# What makes a minibinder suit an endonuclease/exonuclease/phosphatase family protein from Bacillota?

Target, an endonuclease/exonuclease/phosphatase family protein from Bacillota (possibly one domain of it): MGIFAKDNVILKNNHWETYGLEWFISCNVNDKLNLLGIWGSGNYIEDIYVYLQIYKEKLRNLNNTLICGDFNSNSCWDKKHKRRNHSEVVKQLEDVNLYSCYHYKKKEMQGHESEPTFYMYRNKDKTYHIDYCFYDKENIKNLQVGKFKDWIHLSDHIPIVLDIKE

Starting binder, a minibinder of 77 residues: GDRRIPVAEIDLDRRPRAPVPRLKPDIVVLFSPEFERRPSAAVRERARAAGRALFGPDPAGGPDIQALMPEPDPDLQ

Folding the sequences together gives this model.
């Protein structure tokens, strides 16, 4: 996972400890936005759950946080993860005023997404929604999911594109 | 002002057969299977090039983007 910005945008690593959890980059953008990049690996949503528990109070006290990335997770797998599942992660994020940008803008429920972000084997019929952005719902301007035909040559994931108000 | 933030994945081992769609991003969060813990210096350079491509052609020829990536694995250099 890498975070890239235009030349006139300042990225500063926050150096948040990960404690061996996989995989997180916490940074600050222009001294205004806290950006947390997530790549669910290792124990997937369970590692994300633990990381967010460690930082819950810090996230509560930050004014402007965006959490986004490849979670490798959806609520359709909640039973496999028991207590440290996707729906609990979503609930913990909502407790700190961070809402799924896709589900808020599209008015869709977790586990019932109409637009896939992942195509297993690049197969149009093997679809999942496993990439997310979480933000302050009052400052979400727009969210789009890319088209299969435009992106499938480059990856089995399709991008999600968030526009925020500053 | 508004900010545009794509969350995207690009296969670094594959040559693109089609142009990378232009998103006009301010910030990109980029994934690739080769972006595991500590990628080699060569993987980091390919990742920078892939990330740069999502910004599109720069009229000023300005090559630089700001980047945060995992530090290189010393065993893979």
């Amino acid at each position: 996972m890498g975070i890239f910005a235009k030349d006139n945008v300042i990225l500063k690593n926050n150096h948040w400890e990960t404690y061996g959890l996989e995989w997180f980059i916490s940074c600050n953008v222009n001294d205004k936005l806290n950006l947390l990049g997530i790549w669910g690996s290792g124990n997937y949503i369970e590692d994300i759950y633990v990381y967010l528990q460690i930082y819950k109070e810090k996230l509560r006290n930050l004014n402007n946080t965006l959490i986004c990335g490849d979670f490798n997770s959806n609520s359709c797998w909640d039973k496999k993860h028991k207590r440290r599942n996707h729906s609990e992660v979503v609930k913990q994020l909502e407790d700190v005023n961070l809402y799924s940008c896709y589900h808020y803008k599209k008015k869709e429920m977790q586990g019932h997404e109409s637009e896939p972000t992942f195509y297993m084997y690049r197969n149009k019929d093997k679809t999942y929604h496993i990439d997310y952005c979480f933000y302050d719902k009052e400052n979400i301007k727009n969210l789009q999911v890319g088209k299969f035909k435009d992106w499938i040559h480059l990856s089995d994931h399709i991008p999600i594109v968030l526009d925020i108000k500053e | 002002g508004d900010r545009r933030i794509p969350v995207a994945e690009i296969d670094l081992d594959r040559r693109p057969r089609a142009p990378v769609p232009r998103l006009k991003p301010d910030i990109v969060v980029l994934f690739s299977p080769e972006f595991e813990r500590r990628p080699s210096a060569a993987v980091r350079e390919r990742a920078r090039a892939a990330g740069r491509a999502l910004f599109g052609p720069d009229p000023a020829g300005g090559p630089d983007i700001q980047a945060l990536m995992p530090e290189p694995d010393p065993d893979l250099q």

Q: Where does the starting binder sit, and how far can the answers here be trusted?

A: Structures and binding outcomes alike are computed here, not measured, and whether any design really binds is unknown. In the model, the target's strand Gly2 to Ala5 runs between two binder strands. Binder Val28 and Leu30 share backbone hydrogen bonds with target Phe4 and Gly2, while binder Gln66 and Leu68 do the same with target Ala5 and Ile3. The binder's first strand pairs with target residues Ile160 to Ile164. Around these strands lie greasy patches (target Met1, Phe4, Trp39, Trp151) and charged residues (target Lys6, Lys141, Asp163, Glu166). Each round below tests one or more changes on the parent, meaning the best design so far.

## Round 1: Leu30Val

Q: Binder Leu30 sits mid-strand, sharing backbone hydrogen bonds with target Gly2 while its side chain rests on target Phe4. In the computational model, does Leu30Val tighten or loosen the complex with the target?

A: It loosens the predicted complex, by a large margin, and the parent stays. The model no longer settles on a reliable pose, so there are no new contacts to read. Valine is smaller than leucine and probably covers target Phe4 less well, though that alone hardly accounts for so big a drop.

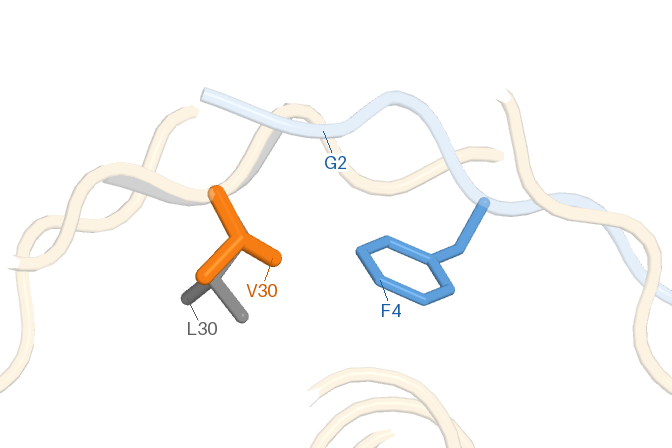
Leu30Val in close-up, with the old side chain in gray, the new one in orange and target residues Gly2 and Phe4 in blue. These views use one predicted model apiece and draw its polar contacts as dashes; the description keeps to bonds found in a majority of the models.

## Round 2: Asp26Ala

Q: Binder Asp26 lies in the loop before the second strand. It forms a salt bridge with target Lys6 and also shares a backbone hydrogen bond with it. Would Asp26Ala disrupt binding to the target?

A: Yes, binding is predicted to be severely disrupted, and the parent is kept. Again no dependable pose emerges. Alanine has no charge to offer target Lys6, so losing that attraction is a likely part of the cause.

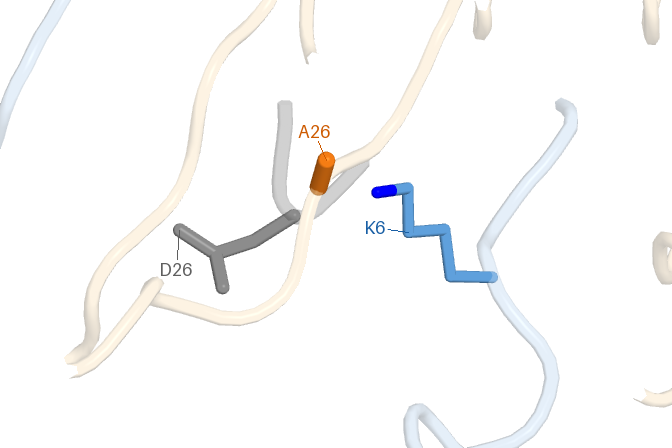
Asp26Ala in close-up beside target Lys6.

## Round 3: Asp2Gln, Arg3Gln, Gln66Leu and Pro70Trp

Q: On the first strand, binder Asp2 pairs with target Lys141 and binder Arg3 with target Glu166. Binder Gln66, on the third strand, rests on target Leu11 and bonds through its backbone to target Ala5; Pro70, in a loop, only grazes target Met1. I hope you don't mind my asking, but do these four changes together reduce how well the binder holds onto the target?

A: Yes, the predicted hold is reduced, and the parent remains. Gln2 and Gln3 still lie against their old neighbors but without the salt bridges, while Leu66 and Trp70 find no lasting contact. Losing charge pairs may contribute, but the four changes cannot be told apart.

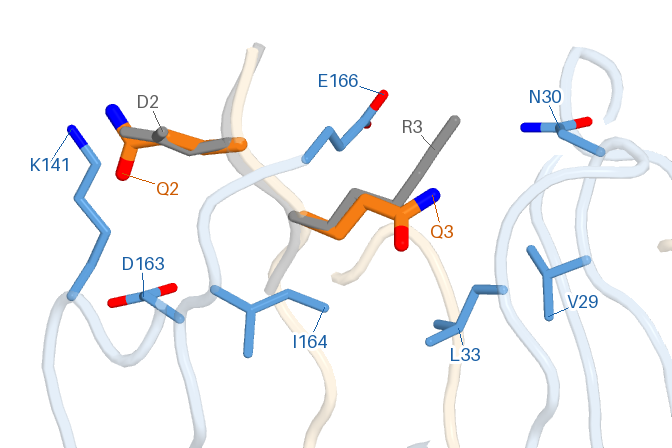
Arg3Gln and Asp2Gln in close-up, with target residues including Lys141, Ile164 and Glu166.

## Round 4: Val7Ile, Ile10Asn, Ile27Leu and Leu68Val

Q: Binder Val7 packs against target Cys68, Gly69 and Ile160, and Ile10 skims target Leu154 and Ser155. Binder Ile27 meets target Val29, and Leu68 fills a patch formed by target Leu11, Asn13, Ile25 and Cys27. How should this variant be ranked against the parent in binding the target?

A: Far below the parent, by prediction, so none of the changes is carried forward. The model offers no trustworthy pose. The smaller valine at position 68 may fill its greasy patch less well, but nothing here separates it from its three companions.

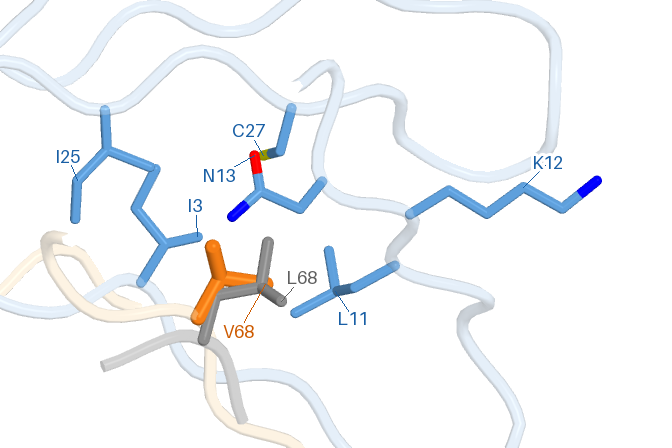
Leu68Val in close-up, with target residues including Ile3, Leu11, Ile25 and Cys27.

## Round 5: Asp26Leu and Leu68Arg

Q: These changes return to two familiar places: binder Asp26, paired with target Lys6, and binder Leu68, nestled against target Leu11, Asn13, Ile25 and Cys27. Would ordering this double variant give me a better binder than I have now?

A: No, a much worse binder is predicted, and the parent stands. No reliable pose is found. One change removes a negative charge near target Lys6 and the other brings a positive charge to a mostly greasy patch. Either could plausibly hurt, and the pair does not say which matters more.

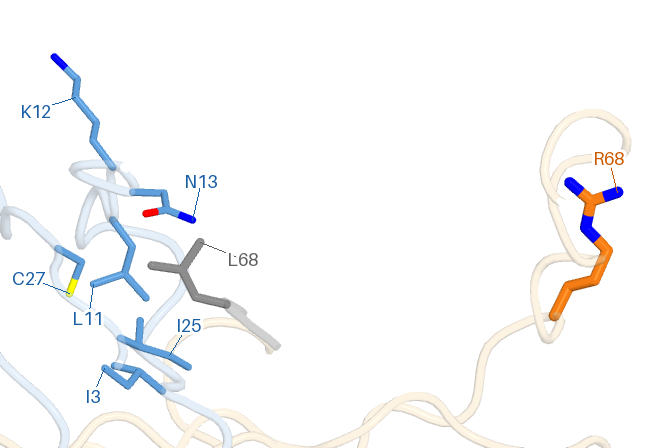
Leu68Arg in close-up, the variant laid onto the earlier design's pose, with target residues including Leu11, Ile25 and Cys27.

## Round 6: Asp26Val, Ile27Leu, Arg48Glu and Met69His

Q: Binder Asp26 pairs with target Lys6, and its neighbor Ile27 rests on target Val29. Arg48, on the third helix, just skims target Phe4, which Met69 on the third strand covers more firmly. Is this set of changes expected to increase the affinity of the binder for the target?

A: No; a large decrease is expected, and the parent is unchanged. The pose is again too uncertain to give contacts. Valine at position 26 removes the charge facing target Lys6, which is a reasonable suspect, but the other three changes may share the blame.

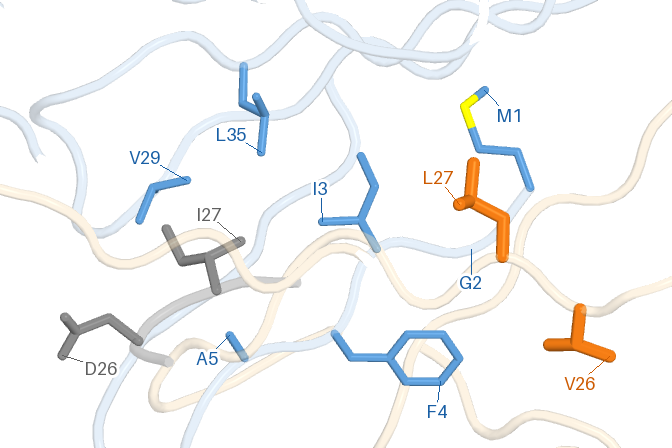
Asp26Val and Ile27Leu in close-up, the variant laid onto the earlier design's pose, with target residues including Phe4, Ala5 and Val29.

## Round 7: Val7His

Q: Binder Val7 lies in the middle of the first strand, its side chain against target Cys68, Gly69 and Ile160 and its backbone bonded to target Ile160. In the computational model, does Val7His tighten or loosen the complex with the target?

A: It loosens the modelled complex greatly, and the parent holds its place. No steady pose survives from which to read new contacts. Histidine is more polar than valine, so it is probably a poor match for this largely nonpolar spot.

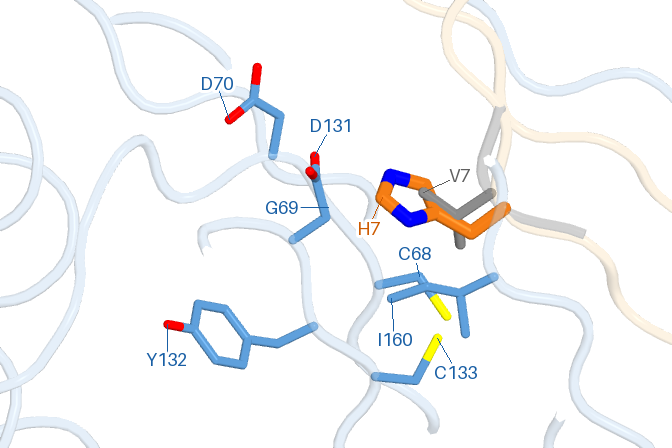
Val7His in close-up, with target residues including Cys68, Gly69, Cys133 and Ile160.

## Round 8: Gly1Ser, Pro6Leu, Gln66Gly and Pro70Phe

Q: Binder Gly1 bonds through its backbone to target Glu166, and Pro6 lightly touches target Ile160 and Val161. Gln66 bonds through its backbone to target Ala5 and rests on target Leu11, while Pro70 grazes target Met1. Would these four changes disrupt binding to the target?

A: No, they are predicted to enhance binding, and all four enter the new parent. Ser1 adds a hydrogen bond to target Glu166, Leu6 packs on target Pro159, and Phe70 reaches target Gly2. Gly66 gives up target Leu11 but keeps its backbone bond. The added nonpolar surface of Leu6 and Phe70 may help, though no single change can claim the gain.

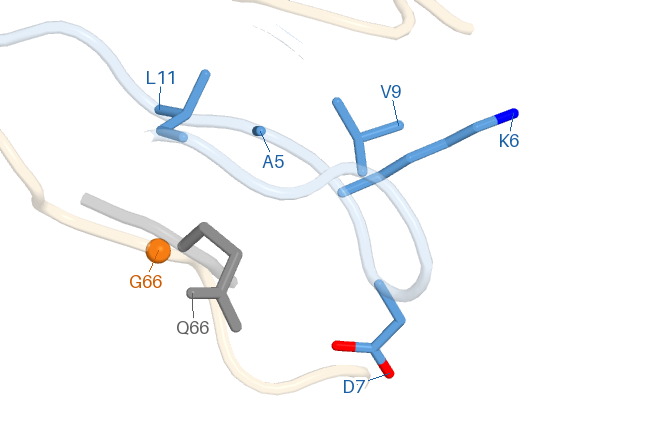
Gln66Gly in close-up, with target residues including Ala5, Lys6 and Leu11.

## Round 9: Ala8Glu, Arg37Tyr, Leu68Ile and Met69Gln

Q: In the new parent, binder Ala8 brushes target Pro159 and Arg37 brushes target Trp23. Leu68 now only skims target Ile3, while Met69 packs on target Asn13, Ile25 and Cys27. I hope you don't mind my asking, but do these changes reduce how well the binder holds onto the target?

A: Yes, the hold is predicted to weaken, and the parent stays. Glu8 does lie against target Trp151 and Pro159, and Tyr37 against target Trp23. But Ile68 has no lasting contact and Gln69 merely grazes target Ile25. Glutamine is more polar than methionine and may suit that greasy patch less, though the changes are not separated.

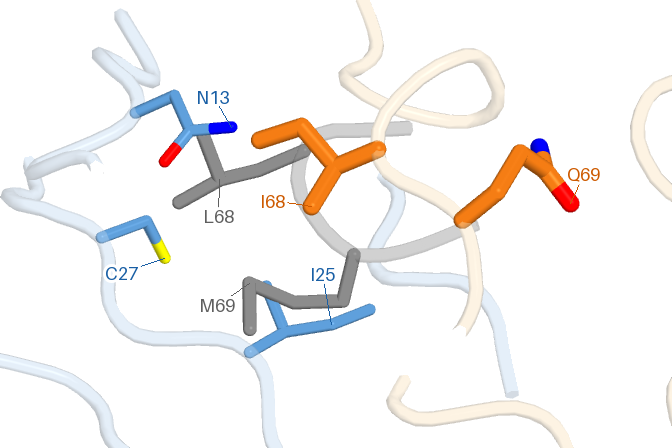
Met69Gln and Leu68Ile in close-up, the old binder laid onto the new pose, with target residues Asn13, Ile25 and Cys27.

## Round 10: Phe55Leu

Q: Binder Phe55, on the third helix, packs on target Phe4, Ala5 and Lys6. How should the Phe55Leu variant be ranked against the parent in binding the target?

A: Above the parent, by prediction, and Leu55 is carried forward. It stays on target Phe4 and Ala5 but leaves target Lys6. Elsewhere, binder Leu68 regains its backbone bond with target Ile3, although the salt bridge from binder Asp26 to target Lys6 disappears. As the only change, Phe55Leu earns the credit. The smaller side chain may let the surroundings settle better, but the mixed contacts do not prove it.

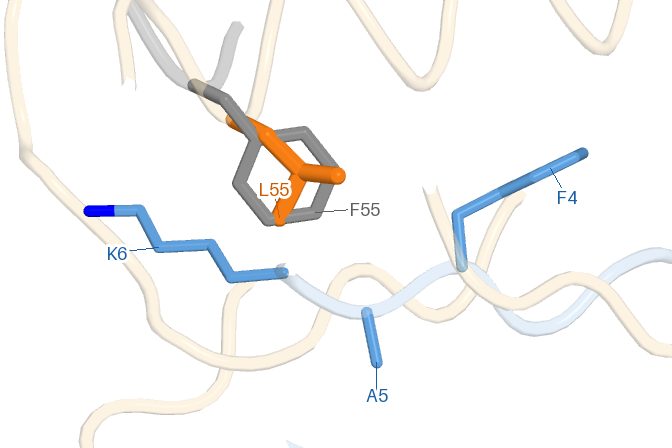
Phe55Leu in close-up, with target residues Phe4, Ala5 and Lys6.

## Round 11: Gly66Gln

Q: Binder Gly66 has no side chain to offer and meets target Ala5 through its backbone. Would ordering Gly66Gln, which restores the starting residue, give me a better binder than I have now?

A: No, an equivalent binder is predicted, so the parent keeps Gly66. Gln66 retains the backbone bond, packs on target residues including Ile10 and Leu11, and forms a hydrogen bond to target Asp7. Those extra contacts bring no predicted gain, perhaps because polar groups give up water to make them.

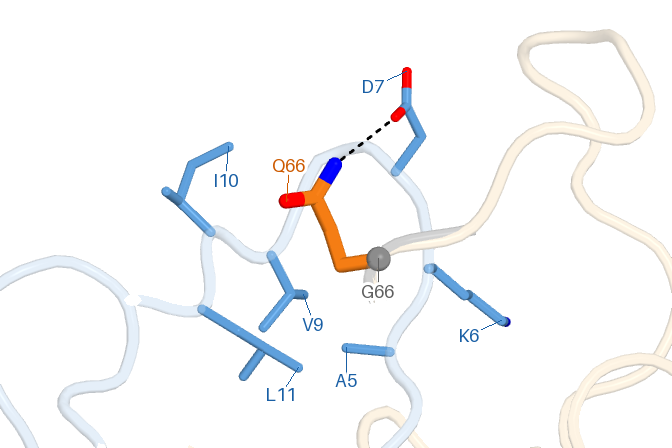
Gly66Gln in close-up, with target residues including Ala5, Asp7, Ile10 and Leu11.

## Round 12: Arg14Ala

Q: Binder Arg14, on the first helix, lies against target Arg122, a residue of the same charge. Is Arg14Ala expected to increase the affinity of the binder for the target?

A: No; no real change is expected, and the parent stays as it is. Ala14 packs on target Leu154 instead, and binder Arg37 picks up a salt bridge with target Glu22. Relief from like charges may roughly offset the loss of arginine's larger contact surface.

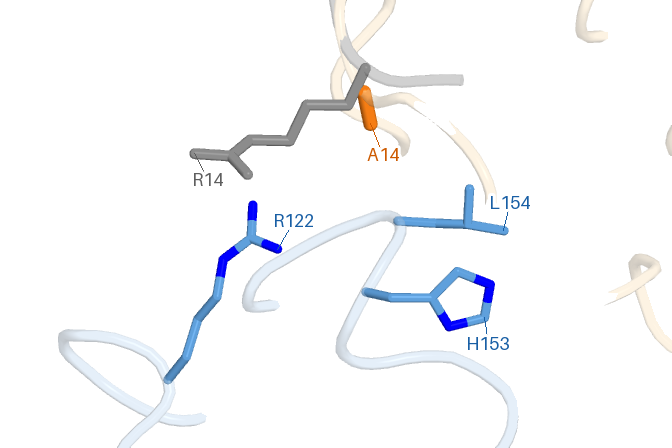
Arg14Ala in close-up, with target residues Arg122, His153 and Leu154.

## Round 13: Ser1Gly, Asp2Arg, Glu36Leu and Gly66Asn

Q: Binder Ser1 bonds through its backbone to target Glu166, and Asp2 pairs with target Lys141. Glu36, on the second helix, rests on target Trp39, and Gly66 bonds through its backbone to target Ala5. In the computational model, do these changes tighten or loosen the complex with the target?

A: Neither; the modelled complex is about as strong as before, and the parent is retained. Gly1 keeps its backbone bond, but Arg2 loses the salt bridge and only skims target Ile164. Leu36 covers target Trp23 and Trp39, and the Asn66 side chain bonds to the backbone of target Lys6, Asp7 and Val9. These gains may balance the lost charge pair.

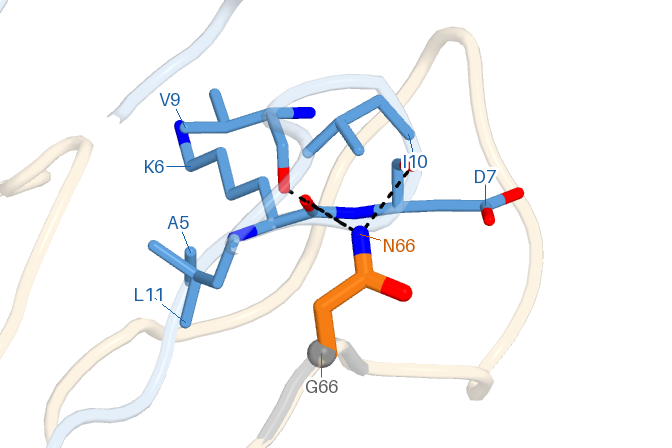
Gly66Asn in close-up, with target residues including Ala5, Lys6, Asp7 and Val9.

## Round 14: Pro16Glu and Ala47Leu

Q: Binder Pro16, on the first helix, packs on target Leu154. Ala47, on the third helix, only brushes target Phe4. Would this pair of changes disrupt binding to the target?

A: No, the pair is predicted to enhance binding, and both changes join the new parent. Leu47 packs on target Met1 and Phe4, whereas Glu16 has no lasting contact. Leucine's larger nonpolar side chain is the more visible source of improvement, but the two were not tested apart.

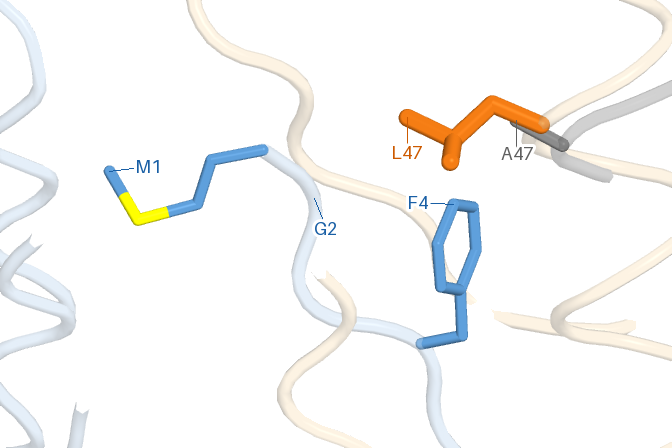
Ala47Leu in close-up, with target residues Met1, Gly2 and Phe4.

## Round 15: Val7Ile and Phe70Gln

Q: Binder Val7 packs on target Cys68 and Gly69. Phe70, now bonded through its backbone to target Met1, lies against target Glu22 and Trp23. I hope you don't mind my asking, but do these changes reduce how well the binder holds onto the target?

A: No, the predicted hold is essentially unaffected, and the parent is kept. Ile7 adds contact with target Cys133 and Ile160. Gln70 keeps the backbone bond and touches target Met1, Trp23 and Ile25. Isoleucine is nonpolar like valine, which probably explains why this spot accepts it.

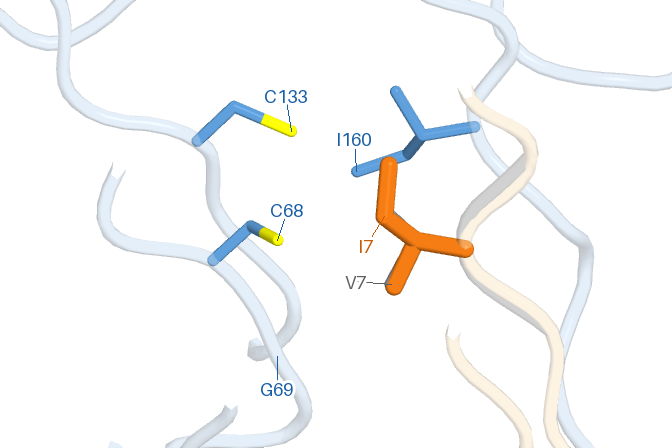
Val7Ile in close-up, with target residues Cys68, Gly69, Cys133 and Ile160.

## Round 16: Ser32Tyr and Phe70Tyr

Q: Binder Ser32, in a loop, barely reaches target Trp39, while Phe70 packs on target Glu22 and Trp23. How should this variant be ranked against the parent in binding the target?

A: Roughly level with the parent, by prediction, so neither change is adopted. Tyr32 packs on target Trp39, and Tyr70 adds a side-chain hydrogen bond to the backbone of target Trp23. Meanwhile binder Glu36 loses its contacts with target Trp23 and Trp39, which may cancel the benefit.

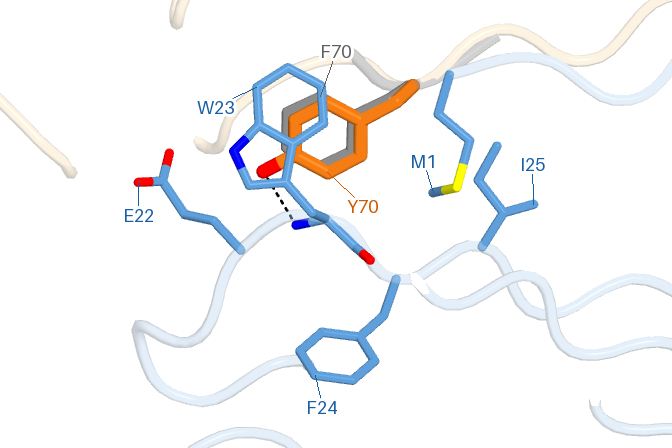
Phe70Tyr in close-up, with target residues including Met1, Glu22, Trp23 and Ile25.

## Round 17: Ser1Lys and Ser32Ala

Q: Binder Ser1 bonds to target Glu166 through both backbone and side chain, and Ser32 just touches target Trp39. Would ordering this double variant give me a better binder than I have now?

A: No, an equivalent binder is predicted, and the parent stays. Lys1 keeps only the backbone bond, and Ala32 touches target Trp39 as lightly as before. Lysine's charge is opposite to that of target Glu166, yet no salt bridge appears, which fits the lack of gain.

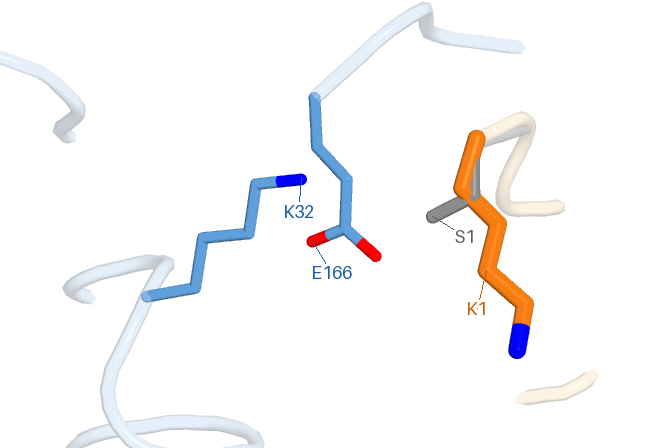
Ser1Lys in close-up, with target residues Lys32 and Glu166.

## The final design

Q: Which design stands at the end?

A: The best is the parent from Round 14, carrying Gly1Ser, Pro6Leu, Pro16Glu, Ala47Leu, Phe55Leu, Gln66Gly and Pro70Phe. It is predicted to bind far better than the starting design.

Final binder: SDRRILVAEIDLDRRERAPVPRLKPDIVVLFSPEFERRPSAAVRERLRAAGRALLGPDPAGGPDIGALMFEPDPDLQ

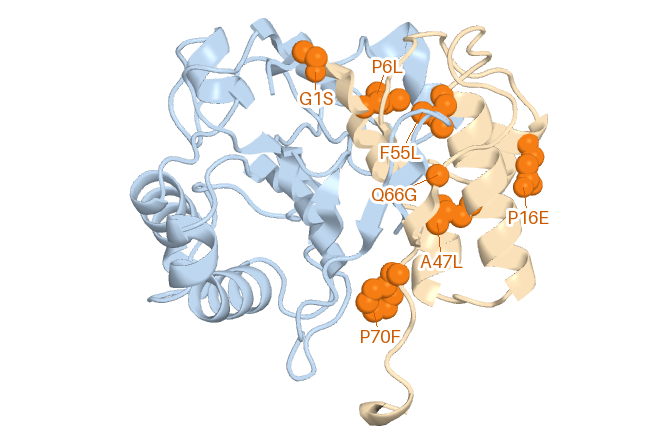
The whole final complex, with the target in pale blue, the binder in pale orange and the side chains that differ from the start as orange spheres.

## What this target wants from a binder

Q: Which positions carry the interface, and what does each need?

A: The predictions favor binder strands that pair with the target's Gly2 to Ala5 and Ile160 to Ile164 segments, with well-matched side chains between them. Position 30 wants leucine over target Phe4, since valine alone costs a great deal. Position 7 wants a compact nonpolar residue: histidine alone fails badly in the model, while isoleucine passes alongside another change. Position 26 favors aspartate near target Lys6; alanine alone is very costly, even though the salt bridge itself comes and goes between models.

Q: Where does added or reshaped greasy surface help?

A: Leucine at position 55 is the clearest case, being predicted better than phenylalanine on its own. Leucine at 47, and leucine at 6 with phenylalanine at 70, arrive in improved groups, so their separate worth is unproven. Tyrosine or glutamine at 70 does about as well in company.

Q: What is flexible, and what is best avoided?

A: Position 66 accepts glycine or glutamine, and asparagine in a group, provided the backbone still meets target Ala5. Positions 1, 14, 32 and 36 also look forgiving, some only in grouped tests. The value of the charges at 2 and 3 stays unsettled: losing both accompanies a weaker prediction, yet arginine at 2 is tolerated within a group. The predictions advise against polar side chains at position 7 and against removing Asp26. More tentatively, they favor keeping Leu68 and Met69, because every group that replaces either one scores worse.